User: How does a nanobody grip a mostly helical surface where greasy side chains sit among charged ones? The target is a type II toxin-antitoxin HigB family toxin from Pseudomonadota.

Target sequence: MRLIGLGVLHEFCLKHAECKSWIECWISDVKASTWSSLNDLKLRYPSASILPDNIVIFNVKGNGYRLVVQVAIRAQTIAVTWAGTHAEYSRRKF

Starting nanobody: QVQLVETGGGSVQAGDSLTLSCAASERLSGFSAMGWYRQVPGKEREPVAALVTSTNRKNYADSVEGRFTISRDNAKNTMYLRMSSLKPEDTAVYYCAALRPISTTRMDLYWGQGTQVTVSS

The two are predicted to dock like this:
């Protein structure tokens, strides 16, 4: 999968250094994957939430942080739109 | 090896201004993000300000927004934190940090050694 919005991840990793290793592994997985559906993504990341409009929410470092993306399966592309703490996520409208 | 060196710390009175500098051993354009953290003894290091180098987009902790300004001078390989309207609660060791992508998947995070800021009431 092609990954765009890396600047969001870099800012997030600077702000939350404890998430760096998880994010690096996630980037590696996304770049190595050729998911044919959101179901394939969900099999790899069972705790991910699938929302309308191909929005996917990953849990980062257990329950402490959230990573929000848009997935275009046909384009084989994931766009990172937001990352932050669970508390910040709970206040955000998607 | 990347080195970050903070200067400009010191003791000031509440309401004063102070500017911190972070000199990098490499070009700032080689980092994807840079920022400032602070630590009070016995507490975790907390983010204060950050910027994304490609877009110059800046963000601040709620406690410092409107009072602190992050900036940079690429020609001098130096990042700044201008702190105004300082409060005793701003007393901490201030660290600069920078994040460098090593590859498309890996990144290195570098820290300075810190500079003390003390704000007296």
């Amino acid at each position: 999968m092609r990954l765009i919005g890396l600047g969001v991840l870099h800012e997030f990793c600077l702000k939350h250094a404890e998430c760096k290793s998880w994010i690096e592994c996630w980037i590696s997985d996304v770049k190595a994957s050729t998911w044919s559906s959101l179901n394939d993504l969900k099999l790899r990341y069972p705790s991910a939430s699938i929302l309308p409009d191909n929005i996917v929410i990953f849990n980062v470092k257990g329950n402490g942080y959230r990573l929000v993306v848009q997935v275009a399966i046909r384009a084989q592309t994931i766009a990172v739109t937001w990352a932050g703490t669970h508390a910040e996520y709970s206040r955000r409208k998607f | 090896q990347v080195q970050l060196v903070e200067t400009g710390g010191g003791s000031v009175q509440a309401g004063d201004s102070l500017t911190l500098s972070c000199a990098a051993s490499e070009r700032l354009s080689g980092f994807s993000a840079m920022g400032w953290y602070r630590q009070v003894p016995g507490k975790e290091r907390e983010p204060v300000a950050a910027l994304v180098t490609s877009t110059n987009r800046k963000n601040y902790a709620d406690s410092v927004e409107g009072r602190f300004t992050i900036s940079r001078d690429n020609a001098k390989n130096t990042m700044y934190l201008r702190m105004s309207s300082l409060k005793p609660e701003d007393t901490a060791v201030y660290y600069c940090a920078a994040l460098r992508p090593i590859s498309t998947t890996r990144m290195d995070l570098y820290w300075g050694q810190g500079t003390q800021v003390t704000v007296s009431s």

Model: It has to cover nonpolar patches without burying charges unpaired. All structures and outcomes here are computed, not measured. Numbering runs sequentially along each chain, without an antibody scheme, and each variant is built on and compared with the running best.

User: The binder's L99, in CDR3, rests on the target's H10, C13 and L14. If I introduce L99V, does binding go down?

Model: No, it is predicted to go up, making this the running best. Valine keeps H10 and L14 but leaves C13. Nearby contacts shift, including loss of the binder's R57 salt bridge to target E11, so the shorter side chain may let the interface settle differently.

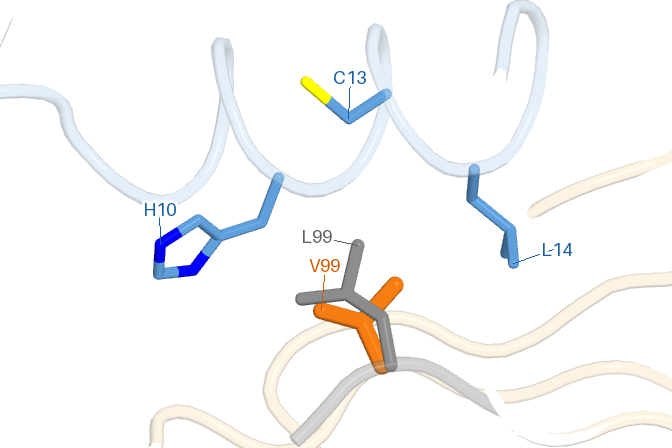
L99V beside target H10, C13 and L14, with the old side chain gray, the new one orange and target residues blue. The close-ups each come from a single predicted structure, whose polar contacts are dashed; the text goes by what most predictions agree on, which may be fewer bonds.

User: The binder's D108, in CDR3, has no lasting target contact. How does D108E change affinity?

Model: It probably leaves it unchanged in the prediction, so aspartate stays. The longer acid finds no steady partner either.

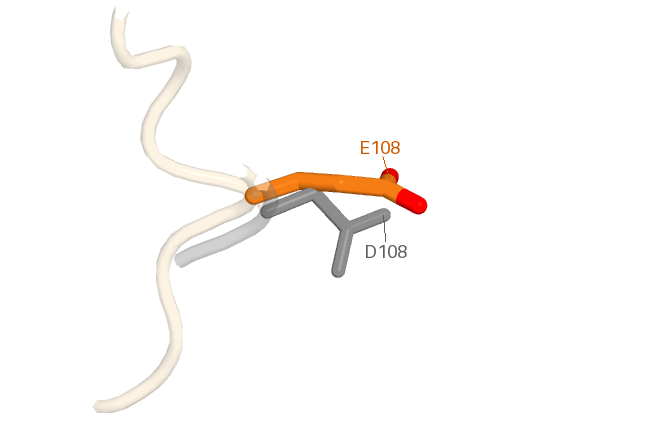
D108E, with no target residue near enough to draw.

User: The binder's V99 touches target H10 and L14. Good or bad for binding: V99I?

Model: Neither, as modelled, so valine stays. Isoleucine meets the same residues, suggesting that its extra carbon is tolerated but adds little.

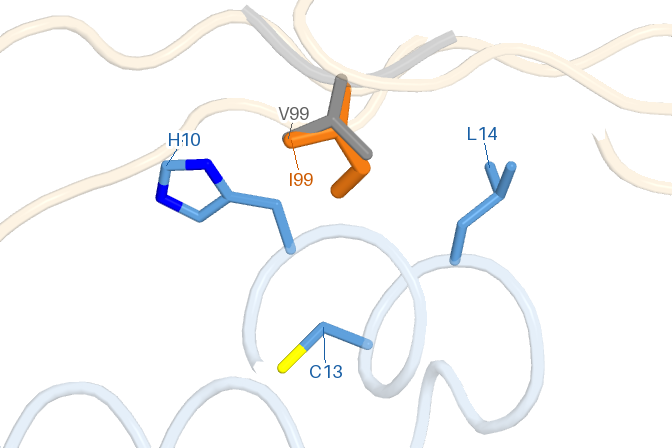
V99I with target H10, C13 and L14.

User: The binder's T105, in CDR3, lies against target I27 and S28. Does T105V weaken binding?

Model: No, predicted binding improves, and the edit is kept. Valine holds those contacts and adds target E24 and K31. Swapping a hydroxyl for a methyl probably suits I27 and the carbon stems of its charged neighbours.

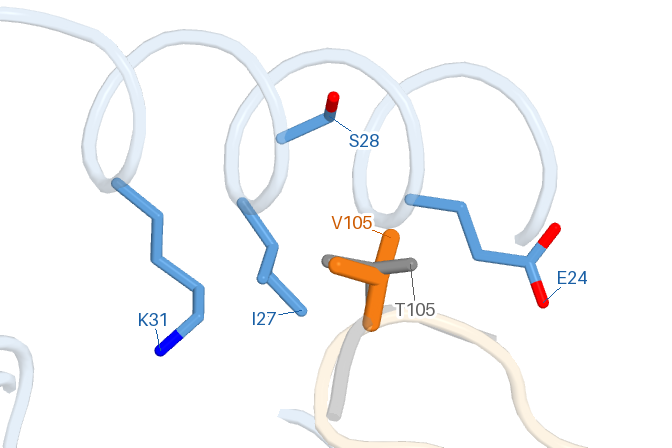
T105V with target E24, I27, S28 and K31.

User: The binder's M107, in CDR3, nestles among target H10, C13, K20 and E24, with backbone hydrogen bonds to the last two. What does M107Y do to affinity?

Model: It lowers predicted affinity sharply, so methionine stays. Tyrosine retains those contacts and even reaches target I23, but the binder's V105 loses K31 and its L109 trades K20 for L14. The rigid ring may displace the surrounding loop.

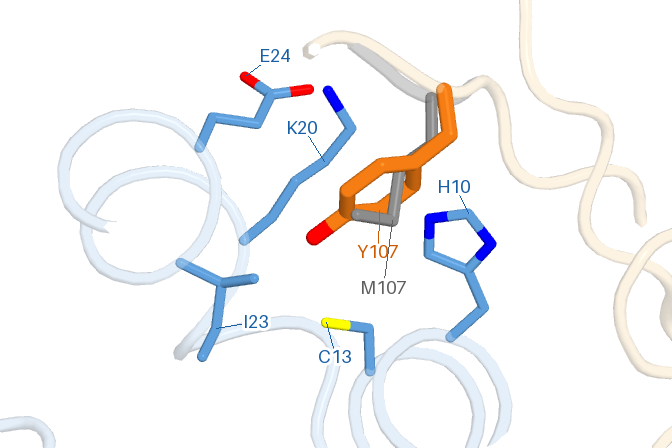
M107Y with target H10, C13, K20, I23 and E24.

User: The binder's S32, in CDR1, touches and hydrogen-bonds to target H10. Is S32E good or bad?

Model: Good for predicted binding, and it joins the running best. Glutamate makes the same kinds of contact. A carboxylate may be a better partner for histidine, particularly if the ring is partly protonated.

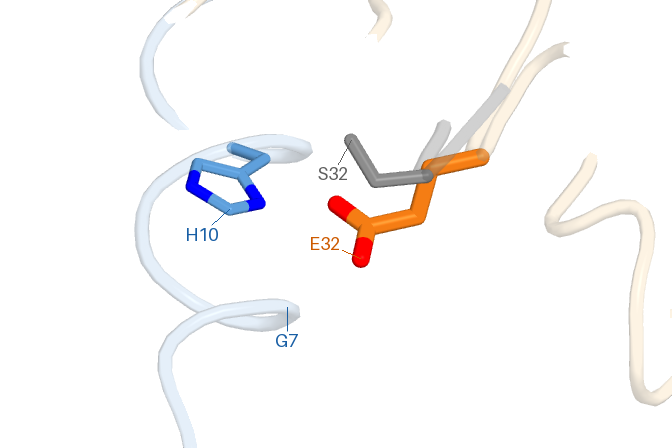
S32E with target G7 and H10.

User: The binder's E32 bonds to target H10, its CDR2 R57 again pairs with E11, and its V99 touches H10 and L14. If I combine E32S, R57K and V99L, does binding drop?

Model: Yes, steeply in the prediction, and none is kept. Serine still bonds to H10, lysine still pairs with E11, and leucine regains C13. Undoing two earlier gains plausibly costs something, but the lysine's share is unknown.

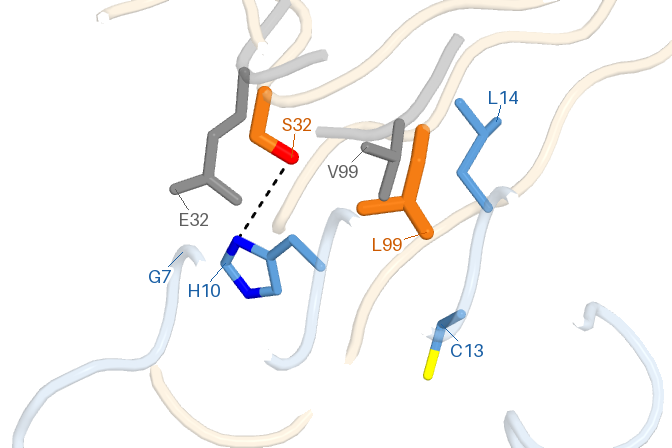
V99L and E32S with target G7, H10, C13 and L14.

User: In the binder's CDR3, A97 grazes target L14, T104 brushes L6, I27 and K31, and D108 has no steady partner. How do A97V, T104E and D108E together change affinity?

Model: They raise it in the model, and all three carry forward. V97 packs against L14, E104 forms a salt bridge with K31, and E108 just skims K20. The binder's framework Y37 also gains a hydrogen bond to the backbone of target A17. D108E alone was neutral earlier, so the added packing and charge pair are likelier causes, though neither is isolated.

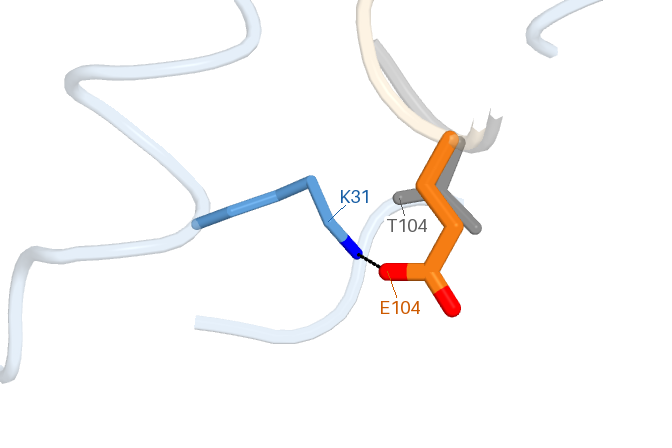
T104E with target K31.

User: The binder's L109, in CDR3, covers target L14, A17 and K20. Good or bad: L109N?

Model: Very bad, by prediction, so leucine stays. No reliable bound arrangement emerges, leaving no contacts to read. A polar amide is probably a poor cover for this largely nonpolar patch.

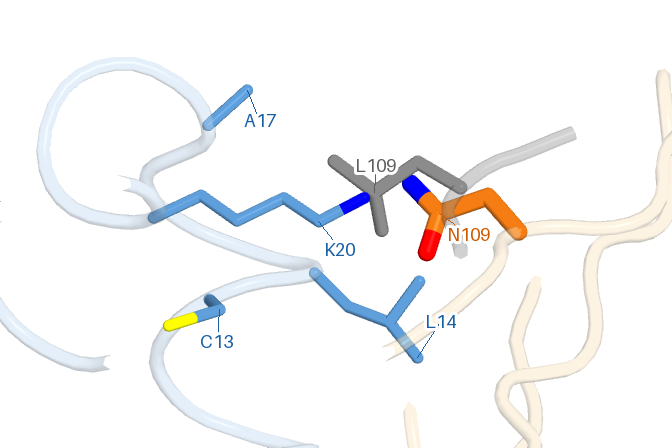
L109N with target C13, L14, A17 and K20.

User: The binder's V105 now sits on target E24, I27 and S28. Does binding fall with V105I?

Model: No, it is predicted to hold steady, and valine remains. Isoleucine touches the same residues, so valine apparently supplies enough nonpolar surface.

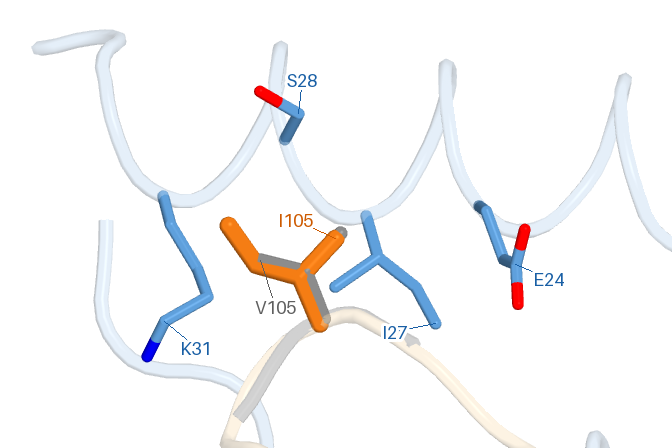
V105I with target E24, I27, S28 and K31.

User: Back at the binder's L109, over target L14, A17 and K20, how does L109Y affect affinity?

Model: Computed affinity falls a long way, and the edit is dropped. The model cannot place this variant with confidence. Tyrosine offers plenty of nonpolar surface, so shape or size probably matters here too.

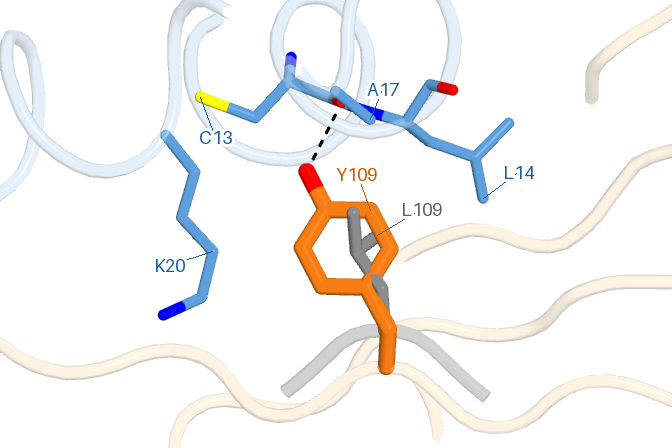
L109Y with target C13, L14, A17 and K20.

User: The binder's A33 in CDR1 and A98 in CDR3 only graze target L14, while its V105 contacts E24, I27 and S28. Good or bad together: A33E, A98I and V105S?

Model: Very bad in the prediction, with no trustworthy docking, so all are discarded. A charge near L14, crowding at binder position 98 or lost nonpolar contact with I27 could each contribute, but this variant cannot separate them.

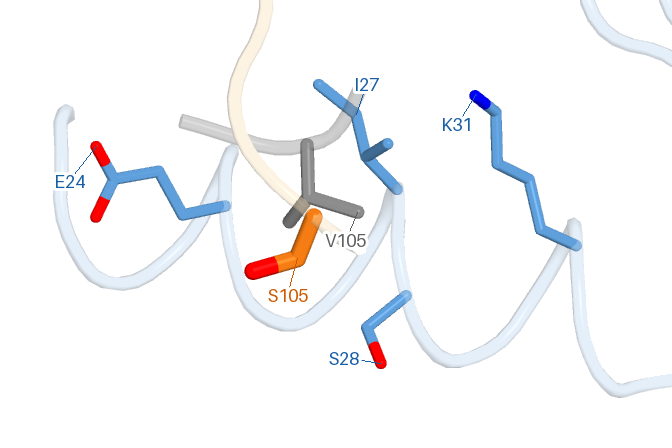
V105S with target E24, I27, S28 and K31.

User: The binder's V52, in CDR2, leans on target E11. If I introduce V52K, does binding go down?

Model: No, modelled binding stays about level, and valine is retained. Lysine touches E11 without forming a salt bridge, and the binder's N59 loses its hydrogen bond to E11. Placing opposite charges close together does not guarantee a gain.

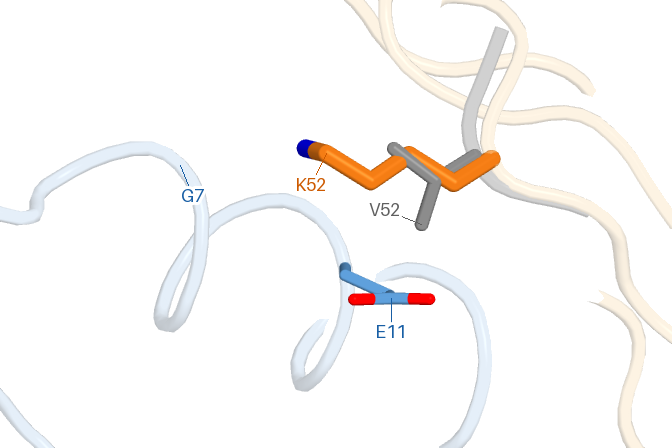
V52K with target G7 and E11.

User: The binder's V99 still contacts target H10 and L14. How does V99L alone change affinity?

Model: Predicted affinity hardly moves, so valine stays. Leucine adds target C13 again. Valine's early advantage seems to depend on the surrounding design, and the earlier loss with E32S, R57K and V99L now points more toward the other two edits, although the background differs.

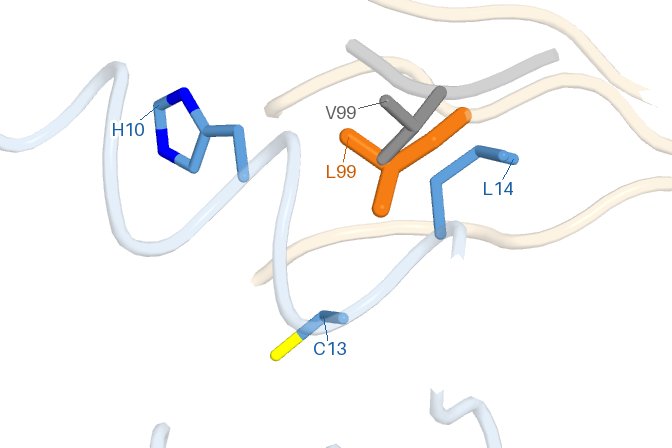
V99L with target H10, C13 and L14.

User: The binder's V97 packs against target L14, and its A98 grazes it. Its M107 touches H10, C13 and K20, with backbone bonds to K20 and E24. Good or bad: V97L, A98S and M107L?

Model: Bad, by a wide predicted margin, and none carries forward. L97 keeps L14, S98 has no steady contact, and L107 keeps the backbone bonds but stops packing on K20. The binder's V99, R106 and L109 also lose contacts with H10, E24 and L14, respectively. The loop probably sits less snugly, though no single edit can be blamed.

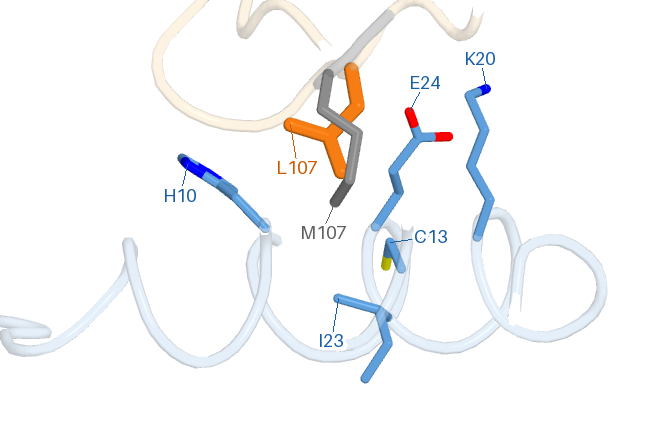
M107L with target H10, C13, K20, I23 and E24.

User: With the binder's L109 still against target L14, A17 and K20, does L109R reduce binding?

Model: Yes, predicted binding drops greatly, so leucine stays. No dependable complex appears. Arginine would bring a positive charge to a greasy patch beside K20. Together with asparagine and tyrosine, it suggests a need for a medium-sized aliphatic side chain.

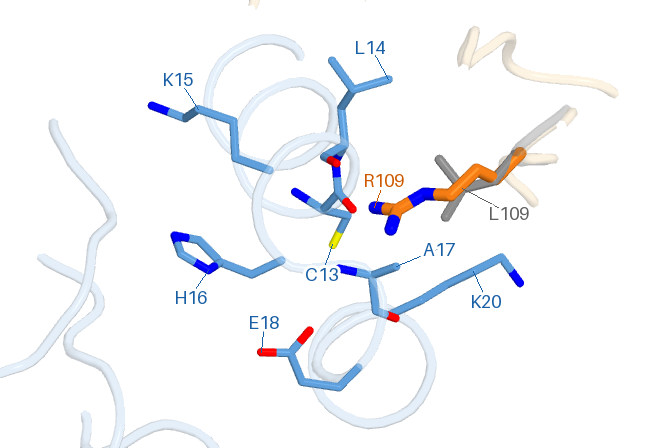
L109R laid onto the earlier design's pose, with target residues including L14, A17 and K20.

User: And the binder's V99, against target H10 and L14: how does V99N change affinity?

Model: It greatly lowers computed affinity and is not kept. Asparagine retains both contacts and adds a hydrogen bond to the H10 backbone, while the binder's N59 loses its bond to E11. The new bond probably cannot repay the cost of stripping water from an amide, a cost that valine, isoleucine and leucine avoid.

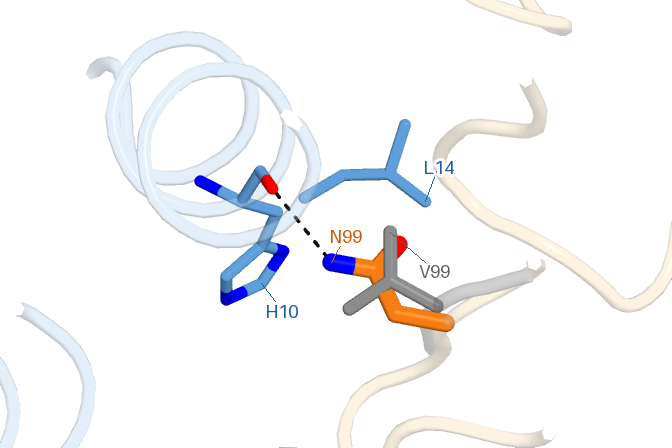
V99N with target H10 and L14.

User: Which design is best overall?

Model: The one carrying S32E, A97V, L99V, T104E, T105V and D108E. It is predicted to bind far better than the start, with a confidently modelled interface.

Final sequence: QVQLVETGGGSVQAGDSLTLSCAASERLSGFEAMGWYRQVPGKEREPVAALVTSTNRKNYADSVEGRFTISRDNAKNTMYLRMSSLKPEDTAVYYCVAVRPISEVRMELYWGQGTQVTVSS

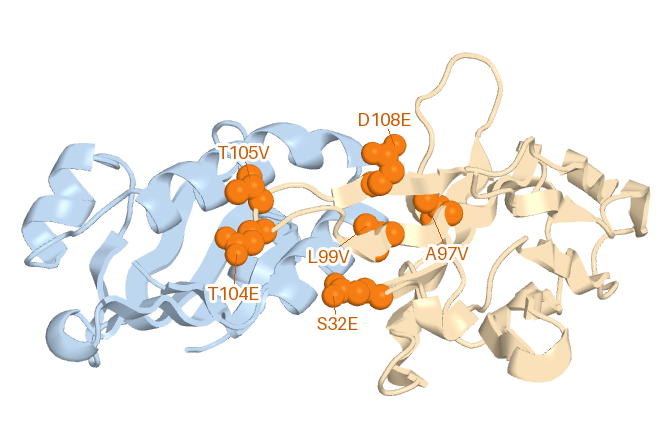
The whole final complex, target pale blue and binder pale orange, with side chains that differ from the start as orange spheres.

User: So what does this target want from a binder?

Model: The predictions favor an aliphatic core from CDR3 over the target's H10, C13, L14, A17 and K20. That means leucine at binder position 109, flexible methionine at 107, and valine, isoleucine or leucine at 99. Valine or isoleucine at 105 covers target I27.

Around that core, they favor glutamate at binder position 32, facing target H10. Valine at 97 against L14 and glutamate at 104 against K31 are supported only as part of a combined change. The binder's Y37 hydrogen-bonds to the target backbone from L14 to A17, and its R57 and N59 engage E11, though none of these is varied alone.

The predictions argue against asparagine at binder position 99, tyrosine at 107, and polar, charged or aromatic replacements at 109. An extra contact or hydrogen bond does not appear to make up for a side chain that fits the core poorly.